The target is an outer membrane beta-barrel domain protein from Bacteroidota. Its site combines strands bearing hydrophobic side chains, neighboring loops, and a polar patch rich in aspartate. The binder is a helical miniprotein of 94 residues.

Target sequence: MKNKSKVLTYLFLIITSLFSWINQVYGQEKLNISTGFGLPELLNIGMRYQIDQTQIGLSVGSLPLGSNESVVSISGDFYYHFGGFSELSNRRPWFGRIGLNYLRDETESIIHKDFYLNTRIGRDFNISKKIGIEIGIGAIFILSDKEINKNTSNSAGTWTGGWTFDLDFPVLPSLGIGLFYRI

Starting binder: GLKEKLIDVGQKTLDALQKLKNKTEHPEIKDASVTAKVSVSGFVGWFVGVDDKVVKDIAEKGDDKTKRNVEMVERHIRYAIKLLEMFKEVVEAL

This is the structural model for those sequences.
Amino acid sequence: MKNKSKVLTYLFLIITSLFSWINQVYGQEKLNISTGFGLPELLNIGMRYQIDQTQIGLSVGSLPLGSNESVVSISGDFYYHFGGFSELSNRRPWFGRIGLNYLRDETESIIHKDFYLNTRIGRDFNISKKIGIEIGIGAIFILSDKEINKNTSNSAGTWTGGWTFDLDFPVLPSLGIGLFYRI
Amino acid sequence: GLKEKLIDVGQKTLDALQKLKNKTEHPEIKDASVTAKVSVSGFVGWFVGVDDKVVKDIAEKGDDKTKRNVEMVERHIRYAIKLLEMFKEVVEAL
Repeated sequence: MKNKSKVLTYLFLIITSLFSWINQVYGQEKLNISTGFGLPELLNIGMRYQIDQTQIGLSVGSLPLGSNESVVSISGDFYYHFGGFSELSNRRPWFGRIGLNYLRDETESIIHKDFYLNTRIGRDFNISKKIGIEIGIGAIFILSDKEINKNTSNSAGTWTGGWTFDLDFPVLPSLGIGLFYRI
Repeated sequence: GLKEKLIDVGQKTLDALQKLKNKTEHPEIKDASVTAKVSVSGFVGWFVGVDDKVVKDIAEKGDDKTKRNVEMVERHIRYAIKLLEMFKEVVEAL
């Protein structure tokens, strides 16, 4: 008899144990879990690894735009915490963030695939030694765009939206608010 | 309290974004040249507004890049509106 519930239980316990062990061995507050709302990262969840006053992280996001549209955002980010003081953390509250973001928006007729350079300045607002809010504002630079028209192509060779690298893309605002938890 | 202030700010922001979205759908804005001019100054235009001379210059360039840029701006405004609606719902649930 297959028991997928037992396998999932063991995987959960193993993963949980590994996180606990990592926290005790590498010291405290190096791993951050995050969630939030933003442009371009959408409604997102992610993890960041902190090294001194820097963080490197990955996040994924989505947005419920209806049954006929699916959007996914994947972001890799670098944080540098450069200023201010908090009694609740050795990490400085003011930060710069730069990242690369892939966004895929699929409708019934069109798929958009975008790459962004995301730049942001923001601030942490610590609620406790482990929990805080981050808020930031900045700019999105579109690096490339690909549009695939589902209705006009029945072959892989149709050129309706090849990757375009073009400096004439609009500059869009980068905005974000989120929660983080220091492990 | 803070909850009511956040909801009020969120609603005012939603109204402004919806007005901007309607403006990009207006006939003179749906002209790809005009709307791309709005999108080229879009970052600044979210703070200050759009000069008529800039709009006219973009209208004269009317090309596929202009139409692409309009679509990109409209799409991202749509994302922002949905994000604010969800954020407002989260705040109201607290």

All structures are computed, and each effect comes from comparing predicted interfaces rather than from measurement. Every mutation is made in the binder and judged against the parent sequence, the best design up to that point.

Arg75Tyr replaces a helix 3 arginine that lies against target His112 and forms salt bridges with Asp114 and Asp145. The mutation is predicted to be unfavorable for binding. Tyrosine touches target Asp105 and His112, but both bridges disappear. This acidic patch probably needs a positive charge, which a neutral ring cannot supply.

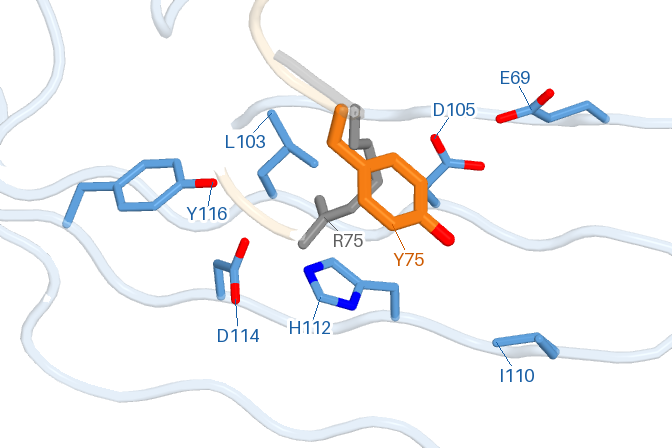
Arg75Tyr near target Asp105, His112 and Asp114, with the old side chain gray, the new one orange and target residues blue. Dashes in these pictures mark polar contacts in a single prediction; some don't hold up in repeat predictions, and the text doesn't count them.

Phe43Tyr adds a hydroxyl to a helix 2 ring that contacts target Val171, Leu172 and Pro173. The mutant is predicted to bind about as strongly as the parent. Tyrosine retains only Pro173, suggesting that the other contacts contribute little.

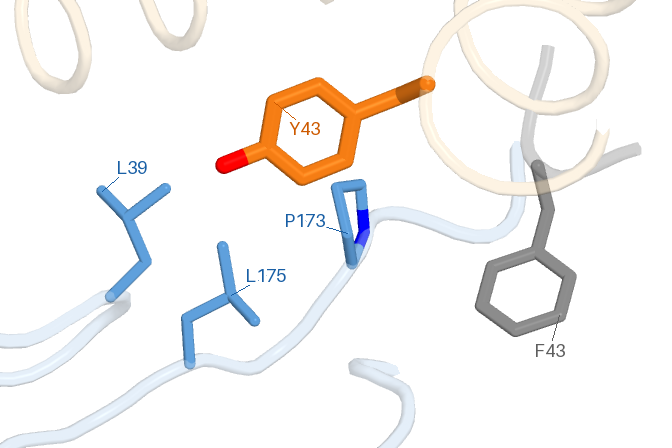
Phe43Tyr with target Leu39, Pro173 and Leu175.

Tyr79Arg alters a helix 3 residue that nestles among target Leu39, Leu42, Leu63, Leu65, Val71 and Leu103 and hydrogen-bonds to Asp105. Should the binder carry it, affinity is expected to hold steady. Arginine keeps the Leu63 contact, forms a salt bridge with Asp105 and hydrogen-bonds to target Tyr116. These polar interactions may compensate for the lost hydrophobic packing.

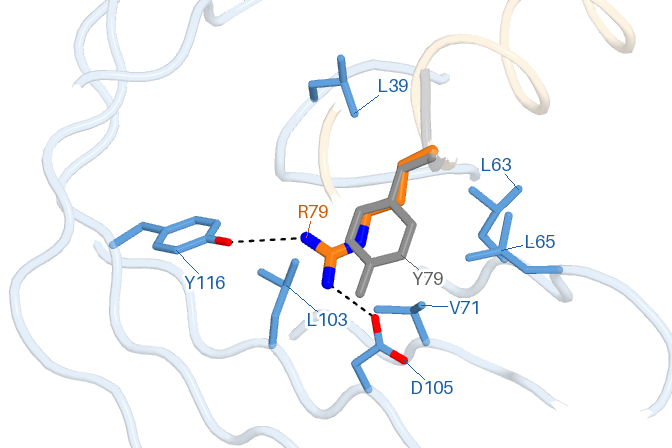
Tyr79Arg with target Leu63, Asp105 and Tyr116.

One helical turn along, Leu83Arg changes a side chain resting on target Phe37, Leu42 and Leu63. This mutation greatly weakens predicted binding. The mutant cannot be placed reliably on the target, so its contacts are unknown. A likely cause is the cost of burying a charge among hydrophobic residues with no acidic partner.

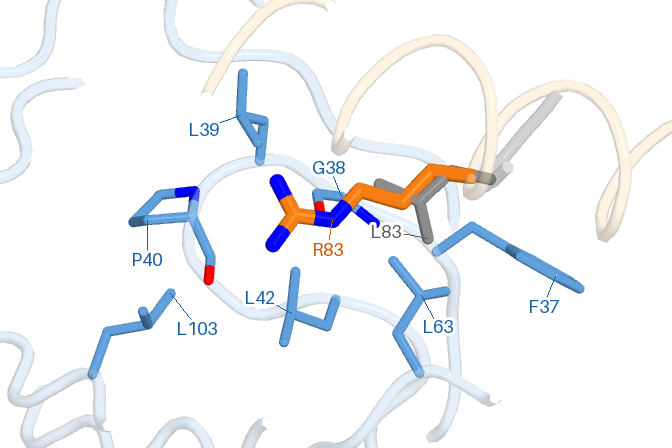
Leu83Arg with target Phe37, Leu42 and Leu63.

Ile58Tyr lies in helix 2, where the isoleucine has no consistent contact with the target. Taken alone, the mutant is predicted to bind more tightly, and it becomes the parent sequence. The tyrosine also lacks a stable contact. Elsewhere, binder Phe43 trades target Leu172 for Leu175, Trp46 gains Gly138 and Ala139, and Arg68 leaves Asp166 and Phe169. The benefit may be indirect, through a shift in how the helices sit.

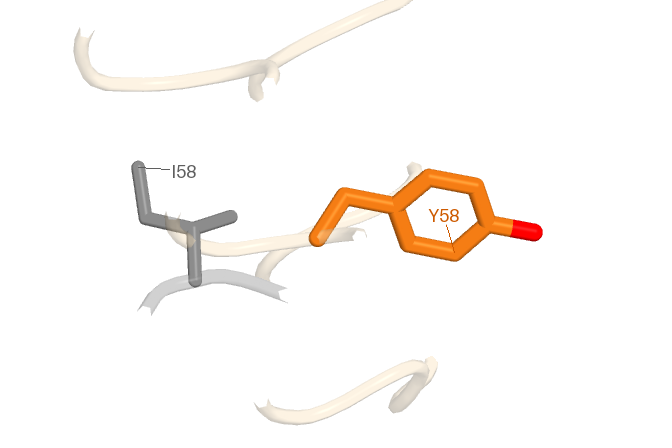
Ile58Tyr, with no target residue near enough to draw.

Val90Thr affects a residue near the end of helix 3 that leans on target Phe37. When it is introduced, predicted binding is weakened. Threonine only grazes the ring, and binder Trp46 loses contacts with target Gly138, Ala139 and Val171. Because threonine resembles valine in shape, its polar hydroxyl is the likely liability.

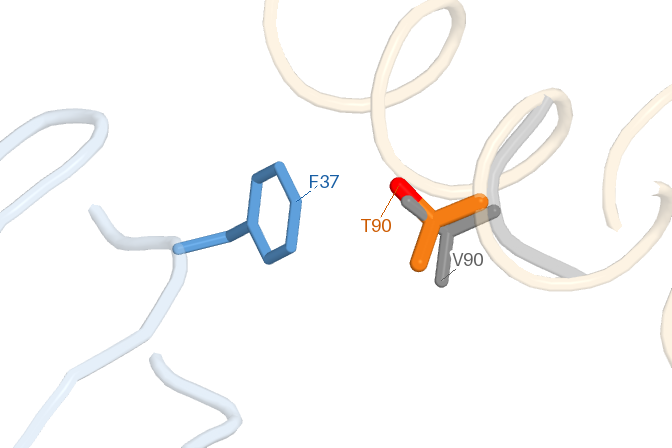
Val90Thr beside target Phe37.

Arg68His replaces a helix 3 arginine that, in this parent, forms salt bridges with target Asp145 and Glu147 and hydrogen bonds with Thr158 and the Asp145 backbone. The mutation is predicted to be neutral for binding. Histidine hydrogen-bonds to target Asp145, Glu147 and Trp159 and also lies against Trp159, apparently an adequate exchange for the salt bridges.

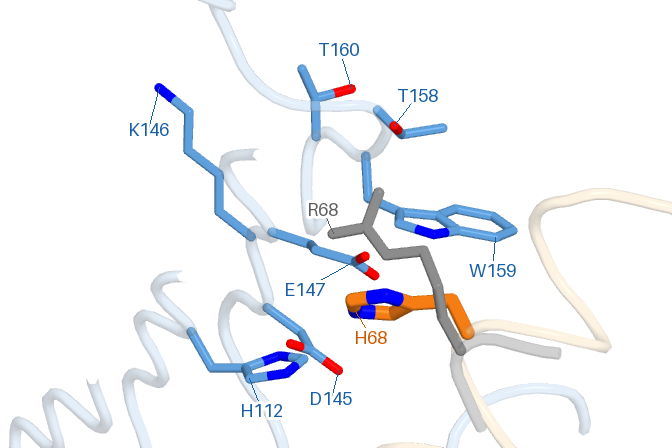
Arg68His with target Asp145, Glu147, Thr158 and Trp159.

Val73Phe enlarges a helix 3 side chain that sits against Pro170 in a target loop. The modelled mutant binds far less strongly than the parent. Phenylalanine loses Pro170 and merely brushes Leu172, while binder Trp46 and Phe47 also lose contacts. The ring is probably too bulky to let the loop settle against the binder.

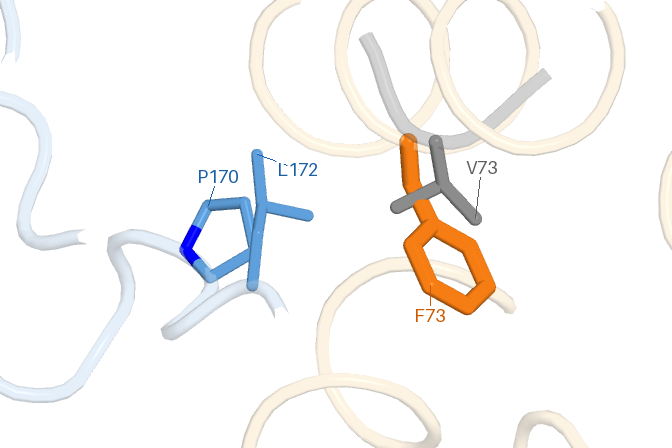
Val73Phe with target Pro170 and Leu172.

Val73Ala instead shrinks the same partner of target Pro170. With this mutation, affinity is expected to fall sharply. Alanine makes no lasting target contact, and binder Val54 also loses Pro170. Together, the two substitutions suggest that this position requires a close match in size, and that hydrophobicity alone is insufficient.

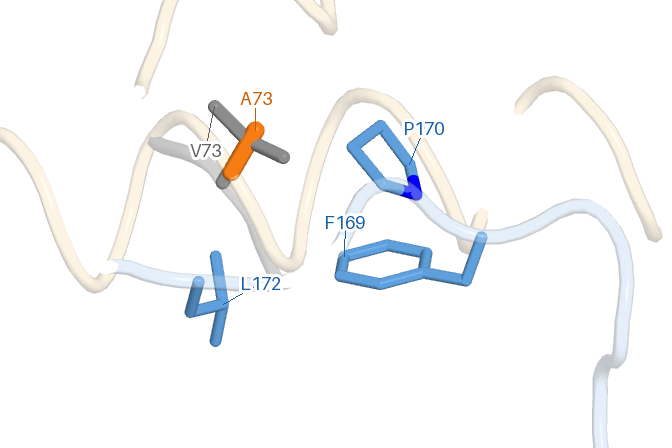
Val73Ala with target Phe169, Pro170 and Leu172.

Asp51Tyr replaces a helix 2 aspartate that has no regular partner on the target. This mutation greatly strengthens predicted binding and joins Ile58Tyr in the parent sequence. The tyrosine has no regular partner either. However, binder His26 now touches target Ile127 and hydrogen-bonds to its backbone, and Glu28 meets Phe125, while Arg68 releases Asp145. The interface extends to the start of helix 2, which may account for the gain, although the contacts do not reveal how the tyrosine brings this about.

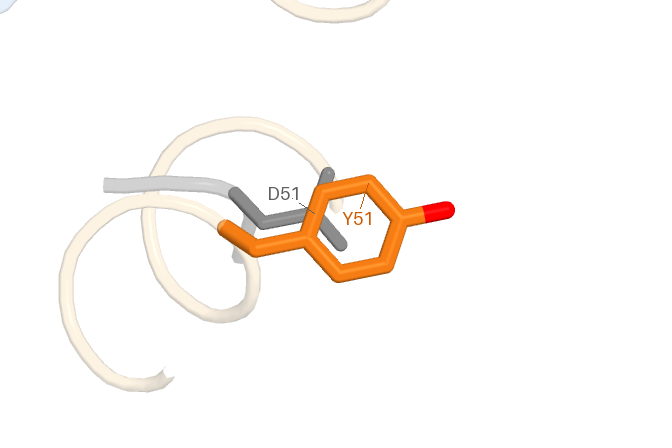
Asp51Tyr, with no target residue within drawing range.

Lys82Glu reverses the charge of a helix 3 residue lying along target Leu63, Pro64 and Leu65. In the prediction, the mutant may well bind as tightly as the parent. Glutamate keeps both leucine contacts, so the hydrocarbon stem of the side chain probably matters more than its charge.

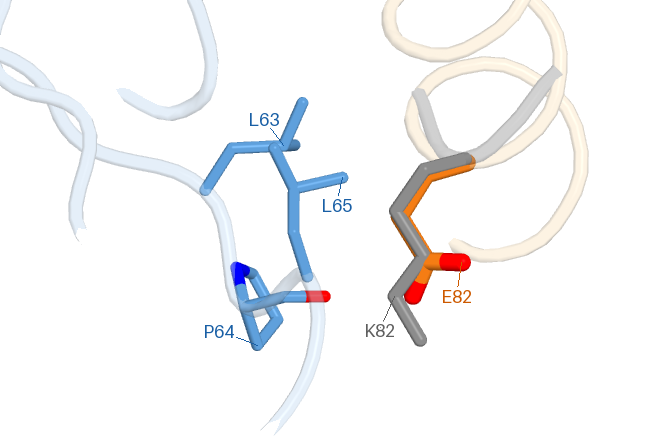
Lys82Glu along target Leu63, Pro64 and Leu65.

Met86Leu changes a helix 3 residue touching target Phe37, Leu43 and Pro64. When it enters the parent sequence, computed binding is essentially unchanged. Leucine gives up Leu43 but still covers Phe37 and Pro64, which appears to be sufficient.

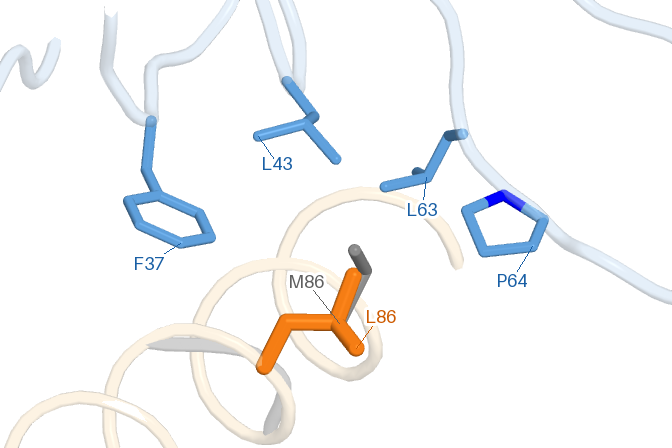
Met86Leu with target Phe37, Leu43 and Pro64.

Met72Ser shortens a helix 3 side chain that reaches target Ile142, Asp145 and Phe169. The mutation is predicted to be neutral. Serine retains only a glancing contact with Ile142. The methionine thus seems dispensable despite its reach, a reminder that a contact need not be an important one.

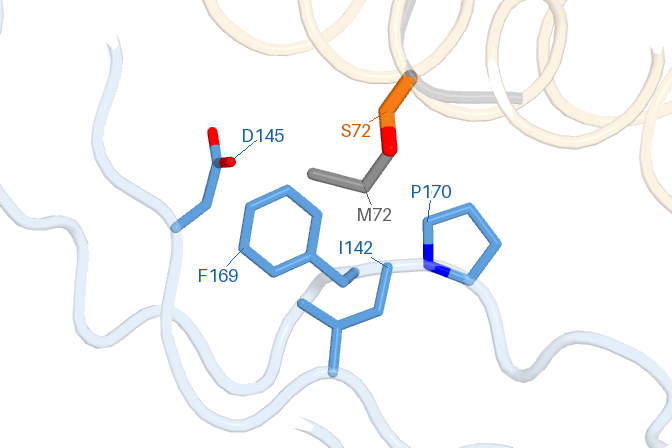
Met72Ser with target Ile142, Asp145 and Phe169.

Tyr79Trp returns to the ring that lies among target Leu39, Leu63, Leu65, Val71 and Leu103 and hydrogen-bonds to Asp105. The mutant is expected to bind about as strongly as the parent. Tryptophan preserves the packing but loses the hydrogen bond, and binder Arg75 gains a salt bridge with Asp105. Considered with Tyr79Arg, this suggests that the pocket accepts large side chains offering either packing or polar bonds.

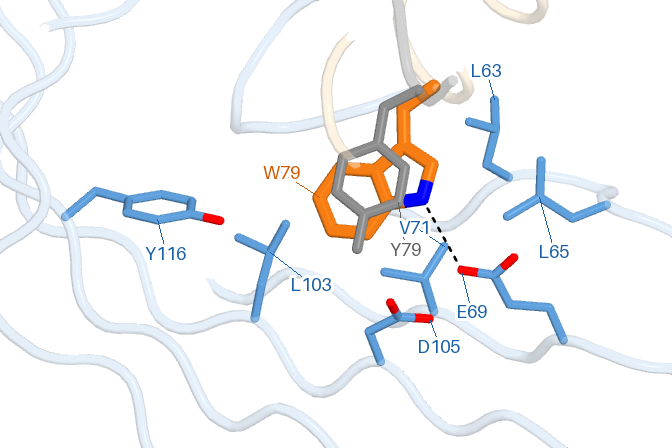
Tyr79Trp with target Leu63, Leu65, Val71, Leu103 and Asp105.

Phe87Ile replaces a helix 3 ring in contact with target Phe37 and Ile177. Should the binder carry it, predicted affinity stays level. Isoleucine reaches both partners, implying that a hydrophobic side chain suffices here without being aromatic.

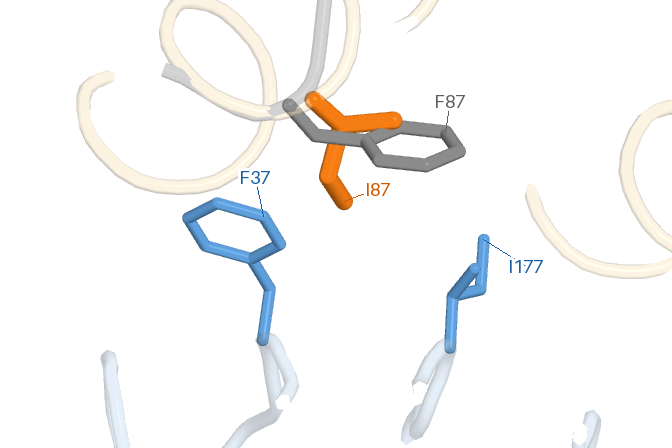
Phe87Ile with target Phe37 and Ile177.

Phe43Tyr is now made in the parent with both added tyrosines, where the phenylalanine touches target Leu39, Pro173, Ser174 and Leu175. The mutation leaves predicted binding about as it is. Tyrosine loses Leu39 and keeps the rest. In both backgrounds the ring stays on Pro173, and the hydroxyl seems to offer no net advantage.

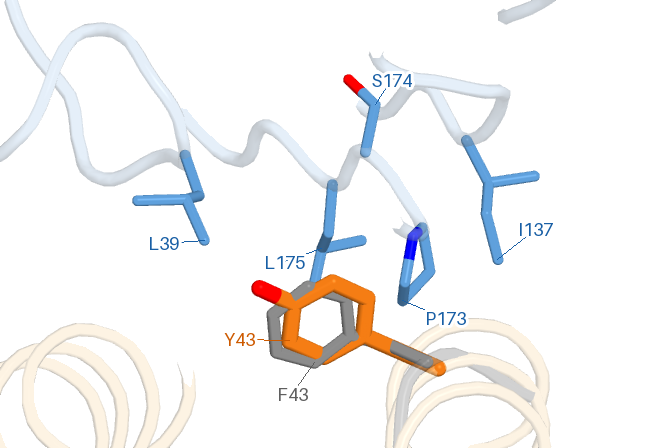
Phe43Tyr with target Leu39, Pro173, Ser174 and Leu175.

Thr66Ser trims a helix 3 residue with no persistent target contact. The modelled mutant may well bind as tightly as the parent. Serine likewise stays clear of the target, and although binder Arg68 regains Asp145, so small a change outside the interface seems to matter little.

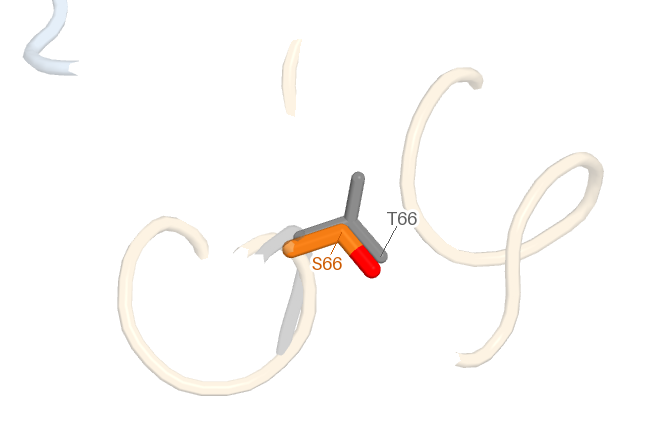
Thr66Ser, with no target residue close enough to show.

The best design is therefore Asp51Tyr + Ile58Tyr, which is predicted, with a confidently modelled interface, to bind far better than the starting binder.

Final binder: GLKEKLIDVGQKTLDALQKLKNKTEHPEIKDASVTAKVSVSGFVGWFVGVYDKVVKDYAEKGDDKTKRNVEMVERHIRYAIKLLEMFKEVVEAL

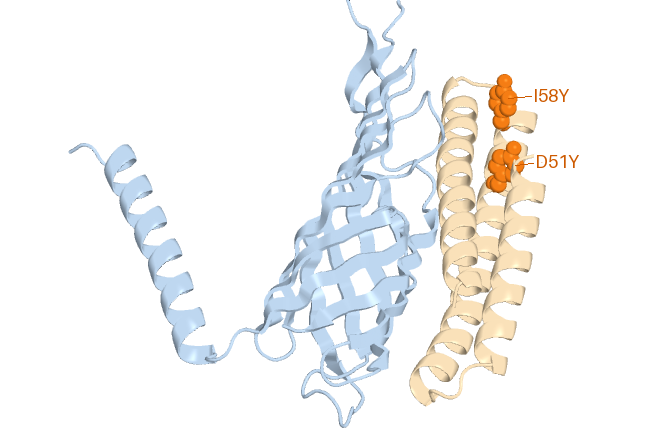
The final complex, with the target pale blue, the binder pale orange, and binder Tyr51 and Tyr58 as orange spheres.

For this target, the predictions favor a binder whose helix 3 supplies a valine-sized hydrophobic residue at position 73 against target Pro170, nonpolar residues at 83 and 90 against Phe37, and a positive charge at 75 for Asp114 and Asp145. Helix 2 broadens the modelled interface, with Phe43, Trp46 and Phe47 around target Pro173 and its first turns against Phe125 and Ile127. Tyrosines at binder positions 51 and 58 are favored, apparently for indirect reasons.

There is more freedom elsewhere in the binder. Position 79 accepts tyrosine, tryptophan or arginine, 86 and 87 accept other hydrophobic residues, and 43, 66, 68, 72 and 82 tolerate the substitutions tried. The predictions argue against a much larger or smaller residue at 73, a charge at 83, a polar group at 90, and giving up the salt bridges at 75.